Student: How does a nanobody hold on to a surface where greasy helical side chains lie beside loops rich in aspartate? My target is a phosphopantetheine binding protein from Micrococcales.

Target sequence: MNETAFKEALATFATEPAENLSMTDELDEIGIDSISVFELMIKLEDVVGEHATKIDDDMSTVQDLYDHVRKAAELHASA

Starting nanobody: EVQLVESGGGLVQPGGSLRLSCTASGMTESIHFWGWYRQAPGNQRELAATISYDGTTDYADSVKGRFTISRDKNTVYLQMNSLKPEDTAVYYCHLLLELGKYSFSAYWGQGTQVTVSS

Tutor: It has to cover the nonpolar patch while leaving nearby charges and backbone groups with partners or water. All structures and outcomes here come from a prediction model, and real binding may differ. Numbering runs sequentially along each chain, without an antibody scheme, and each mutant is built on and compared with the best design so far.

Student: What's the binding verdict on F33V, Y102I and F104H together?

Tutor: Unfavorable: weaker predicted binding, with no reliable pose. In the starting binder, Phe33 in CDR1 touches target Ile35. In CDR3, Tyr102 lies against target Leu27, Ile32, Asp33, Val37 and Met59, while Phe104 meets target Val37, Phe38, Thr53 and Ile55. Smaller or more polar replacements probably cover these surfaces poorly, though I can't single one out.

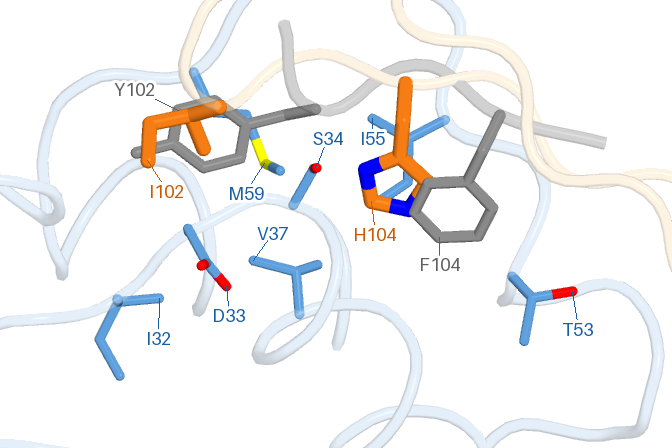
Y102I and F104H near target Ile32, Val37, Ile55 and Met59, with old side chains gray, new ones orange and target residues blue. Throughout, dashed lines are the polar contacts of just the one model drawn; the text goes by what most predictions agree on, which may be fewer bonds.

Student: Could you tell me whether L96D, S103V, F104S and S105A make it a weaker binder?

Tutor: Yes, it is predicted to be weaker, and its placement is uncertain. Binder Leu96, in CDR3, normally rests on target Ile35 and Phe38, where an aspartate's charge would be costly to bury. Serine at 104 also removes a large ring. The original serines at 103 and 105 only graze the target, so they have less to lose.

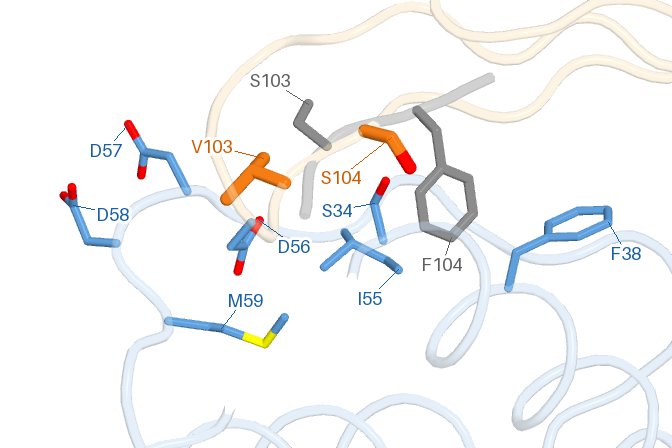
F104S and S103V with target Phe38, Ile55 and Asp57.

Student: Would a mutant with G100Y, K101Y and F104R lose grip?

Tutor: Yes, its modelled grip loosens, leaving no dependable pose. Binder Gly100 hardly reaches target Ser34, but Lys101 forms a salt bridge with target Asp28 that tyrosine cannot make. Arginine at 104 also brings charge to a largely nonpolar spot. Either could contribute.

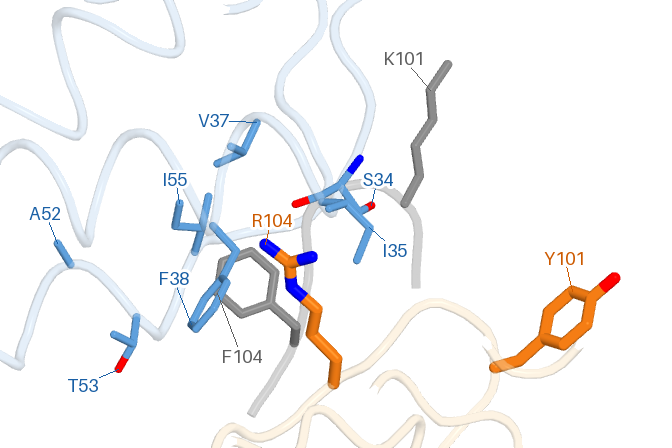
F104R and K101Y laid onto the earlier design's pose, with target Ser34, Val37, Phe38 and Ile55.

Student: Do F33W, L96F and F104M weaken binding?

Tutor: Yes, the prediction is weaker, with no trustworthy arrangement of the two proteins. All these side chains stay hydrophobic, so shape may matter. Binder positions 33 and 96 both grow beside target Ile35, while 104 trades a flat ring for a flexible chain.

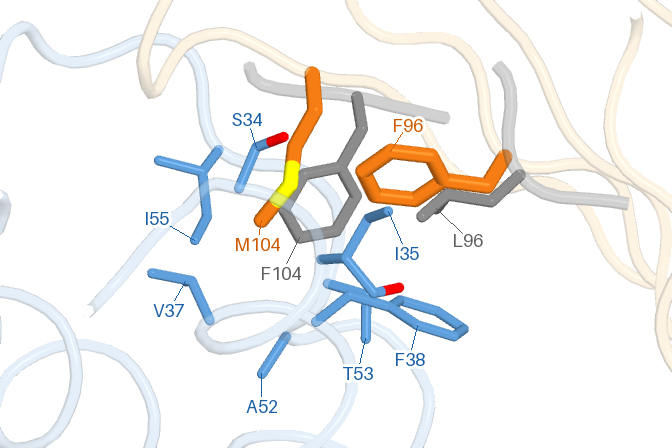
F104M and L96F with target Ile35, Val37, Phe38 and Ile55.

Student: What's the verdict on H94R, L96Y, Y102D and S105Y?

Tutor: Unfavorable: computed binding weakens and the pose is unresolved. Binder His94, in CDR3, and Leu96 originally touch target Phe38, which may not suit more polar replacements. Aspartate at 102 gives up tyrosine's broad surface and puts negative charge near target Asp28 and Asp33. Repulsion is plausible, but the mutations aren't separated.

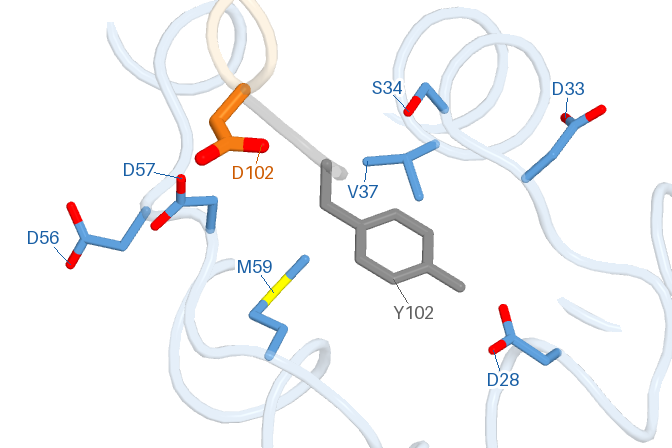
Y102D laid onto the earlier design's pose, with target Asp28, Asp33, Val37 and Met59.

Student: I wonder whether F33G, L96G, S105N and A106T give a weaker binder.

Tutor: Yes, a weaker one is expected, again without a credible pose. The glycines strip away binder side chains that cover target Ile35 and Phe38, and may make the loops floppier. Binder Ala106 also sits against that Phe38, where a branched threonine might be cramped.

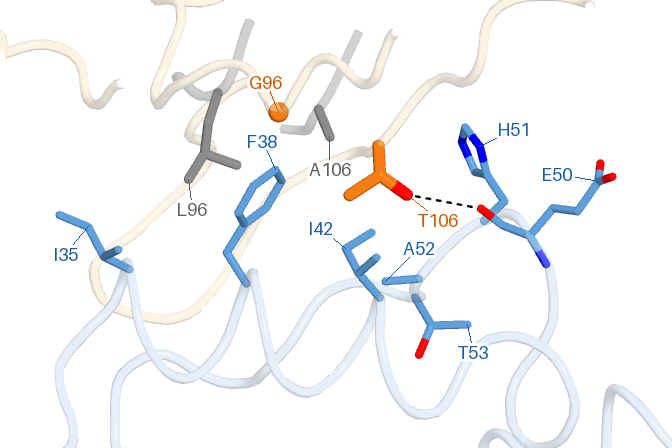
A106T and L96G with target Ile35, Phe38 and Thr53.

Student: Would Y102R alone loosen the grip?

Tutor: No, the predicted grip stays about the same. Like tyrosine, the binder's arginine lies along target Leu27, Asp33 and Val37 and hydrogen-bonds to the Ile32 backbone. It gives up packing against target Ile32 and Met59 and a bond to Ser34, but gains a salt bridge to Asp28 and a bond to the Met59 backbone. The trade seems even, and the starting design remains the best so far.

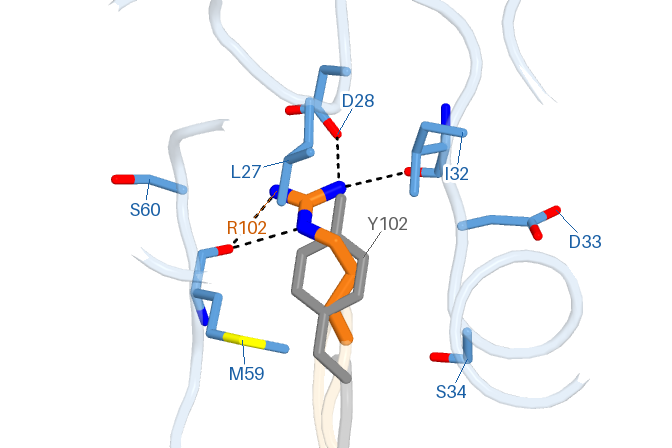
Y102R with target Leu27, Asp28, Ile32 and Met59.

Student: Do F33L, L96V, E98M and F104L make it weaker?

Tutor: Yes, weaker in the model, which can't place it with confidence. Binder Glu98, in CDR3, hydrogen-bonds to target Ser34, and methionine is a poor substitute for that. The other mutations shrink the side chains over target Ile35 and Phe38, possibly leaving gaps.

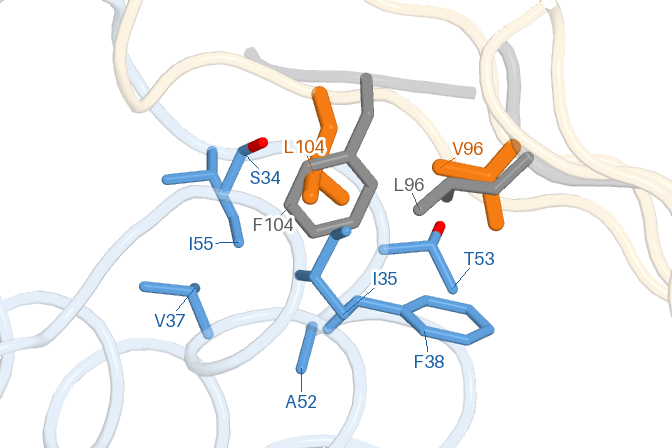
F104L and L96V with target Ile35, Val37, Phe38 and Ile55.

Student: And the verdict on F33V, H94F, L96N and F104L?

Tutor: Unfavorable: predicted binding falls, and no convincing complex emerges. Phenylalanine at binder position 94 could suit target Phe38, but it comes with a polar asparagine at 96 and smaller residues at 33 and 104. Its own effect is hidden.

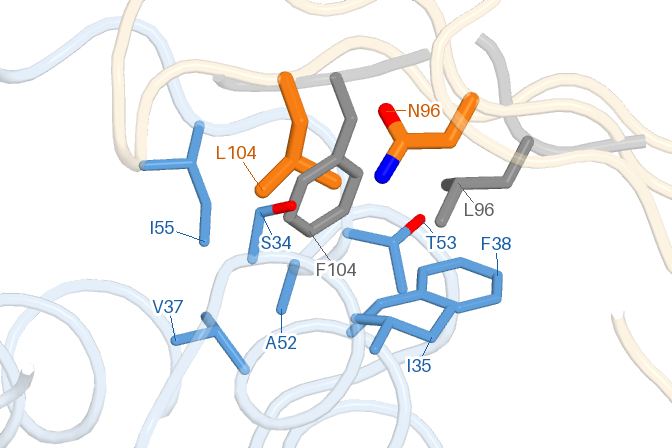
F104L and L96N with target Ile35, Phe38 and Ile55.

Student: Might H94W by itself make a weaker binder?

Tutor: Not weaker; it is predicted to be stronger. Histidine touches only target Phe38, whereas tryptophan reaches Ile35 as well. Binder framework residue Leu47 also comes against target Glu39. The larger ring system probably buries more of the greasy helix face. This becomes the best design so far.

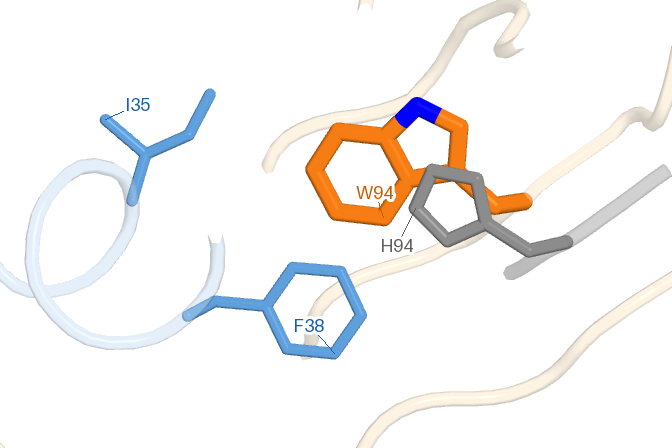
H94W with target Ile35 and Phe38.

Student: If we add S103K, does it lose grip?

Tutor: No, the expected grip is essentially unchanged. The binder's serine skims the target, while lysine stretches along target Asp56, Asp57 and Asp58, forming a salt bridge with the last. Binder Glu98 loses its packing against target Ser34. Exposed salt bridges often gain little because water competes for both charges, which may apply here. Ser103 stays.

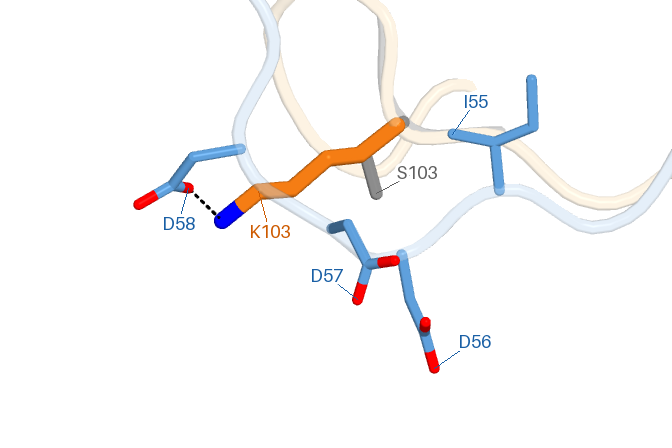
S103K with target Asp56, Asp57 and Asp58.

Student: Does F104N weaken it?

Tutor: Yes, predicted binding is far weaker, and no reliable pose remains. In the best design so far, binder Phe104 nestles among target Val37, Phe38 and Ile55, and its backbone bonds to that of Ile55. Asparagine is likely too small and polar for this spot. As a lone mutation, it shows that position 104 matters, so Phe104 stays.

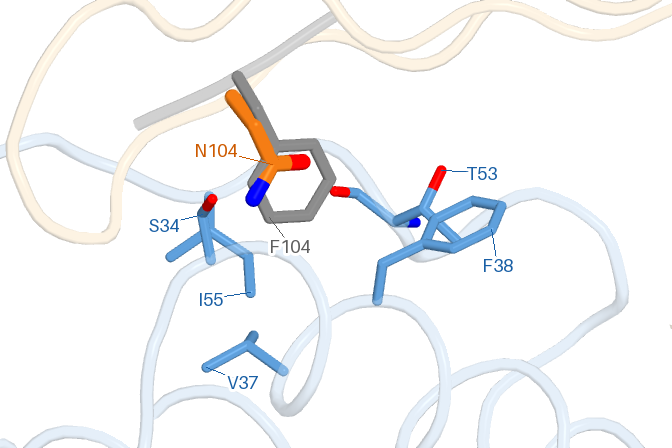
F104N with target Val37, Phe38 and Ile55.

Student: What's the verdict on L96F with S105D?

Tutor: Favorable: stronger computed binding. Binder Phe96 keeps leucine's contacts with target Ile35 and Phe38 and adds Ser34. Asp105 forms a salt bridge with target Lys54, which serine only brushes. Binder Ser103 gains a bond to the target's Asp57 backbone, while Leu47 leaves Glu39. Either mutation could be responsible, and both carry forward. L96F also appears in an earlier, weaker mutant, so a group's result needn't apply to each member.

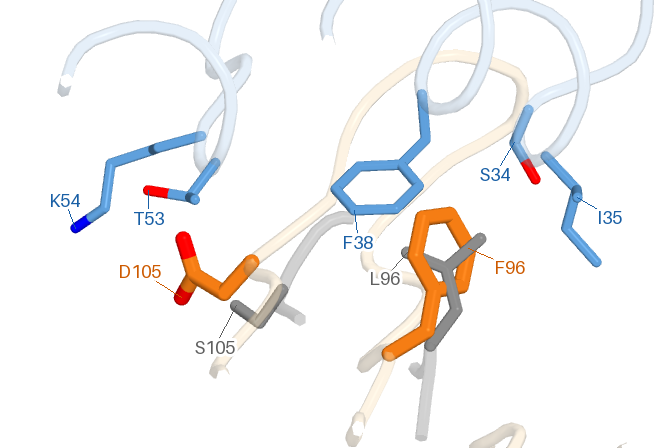
L96F and S105D with target Ser34, Ile35, Phe38 and Lys54.

Student: Could you say whether L97Y, K101R and S103G make it a weaker binder?

Tutor: It comes out stronger in the prediction. Binder Arg101 keeps lysine's salt bridge to target Asp28 and adds backbone hydrogen bonds to Ser34 and Asp57. The backbones of binder Tyr102 and Gly103 also bond to that Asp57, and framework residues Tyr37 and Gln44 gain contacts with target Ile42. Binder position 97 has no lasting contact before or after. Glycine may help CDR3 settle closer, but that is an inference. All three mutations are kept.

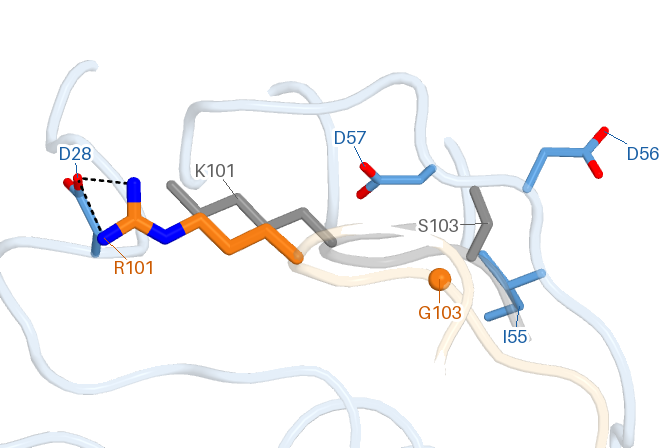
K101R and S103G with target Asp28 and Asp57.

Student: Would F33R, Y53N, D58N and E98Q loosen its grip?

Tutor: No, its modelled grip tightens, and all four carry forward. Binder Arg33 touches target Ile35 as phenylalanine does, presumably through its hydrocarbon stem. Gln98 loses glutamate's hydrogen bond to target Ser34, and binder positions 53 and 58, in CDR2, make no stable contact either way. The contacts don't explain the gain. The binder does become more positive, which might suit this acidic target.

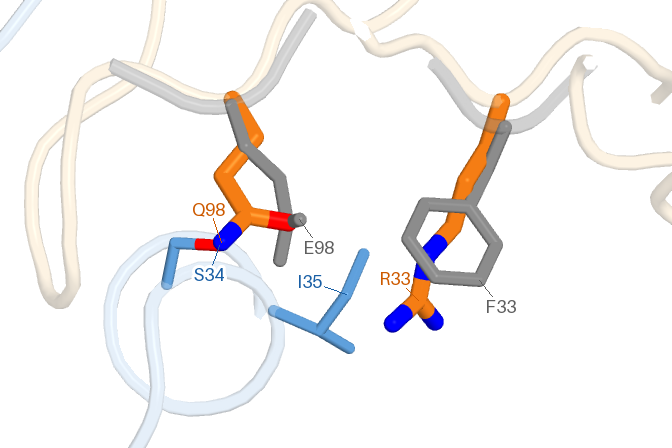
F33R and E98Q with target Ser34 and Ile35.

Student: Do L99Y, R101Q, Y102L and F104M make it weaker?

Tutor: Yes, it is predicted to be far weaker. Binder Gln101 loses the salt bridge to target Asp28, and Leu102 loses tyrosine's hydrogen bond to that residue's backbone. Met104 no longer reaches target Val37 or Lys54, while position 99 stays marginal. Binder Gln98 and Asp105 gain polar links to target Ser34 and Lys54, but Tyr37 and Gln44 lose contacts with target Glu39 and Ile42. The combined losses probably dominate, and none of these mutations is kept.

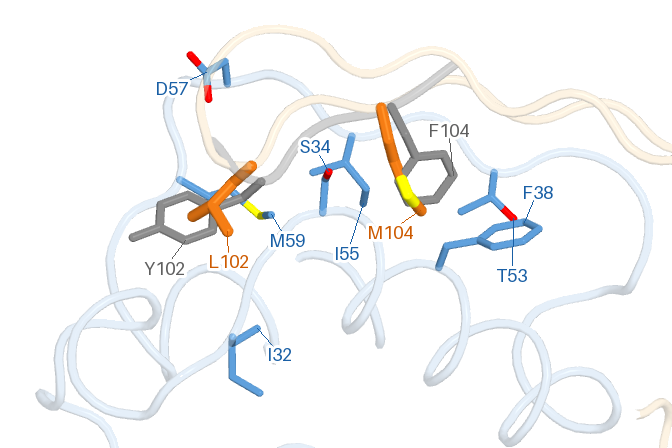
Y102L and F104M with target Ile32, Phe38, Ile55 and Met59.

Student: Which design is best overall?

Tutor: The one carrying F33R, Y53N, D58N, H94W, L96F, L97Y, E98Q, K101R, S103G and S105D. It has a confidently modelled interface and is predicted to bind far better than the start.

Final nanobody: EVQLVESGGGLVQPGGSLRLSCTASGMTESIHRWGWYRQAPGNQRELAATISNDGTTNYADSVKGRFTISRDKNTVYLQMNSLKPEDTAVYYCWLFYQLGRYGFDAYWGQGTQVTVSS

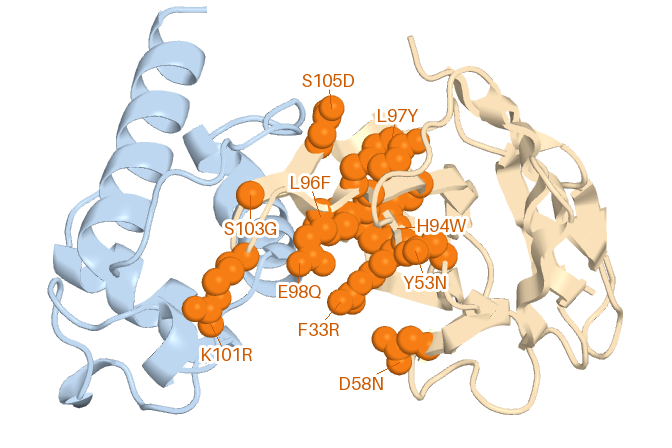
The whole final complex, with the target pale blue, the binder pale orange and side chains that differ from the start as orange spheres.

Student: So what does this target want from a binder?

Tutor: The predictions favor aromatic cover for the target's helix face: binder Trp94 and Phe96 over Ile35 and Phe38, and Phe104 among Val37, Phe38 and Ile55. Binder framework residues Tyr37 and Trp108 extend that cover to target Ile42. The support is clearest for Trp94 and Phe104, the positions where lone mutations shift predicted binding.

Around that core, they favor a positive residue at binder position 101 facing target Asp28, and a large, hydrogen-bonding side chain at 102, either tyrosine or, in the starting design, arginine. CDR3 backbone bonds to target Ser34, Thr53, Ile55 and Asp57 complete the fit. Avoid small or polar replacements for Phe104, be wary of shrinking position 96 or putting an acid at 102, and don't expect every added salt bridge to help.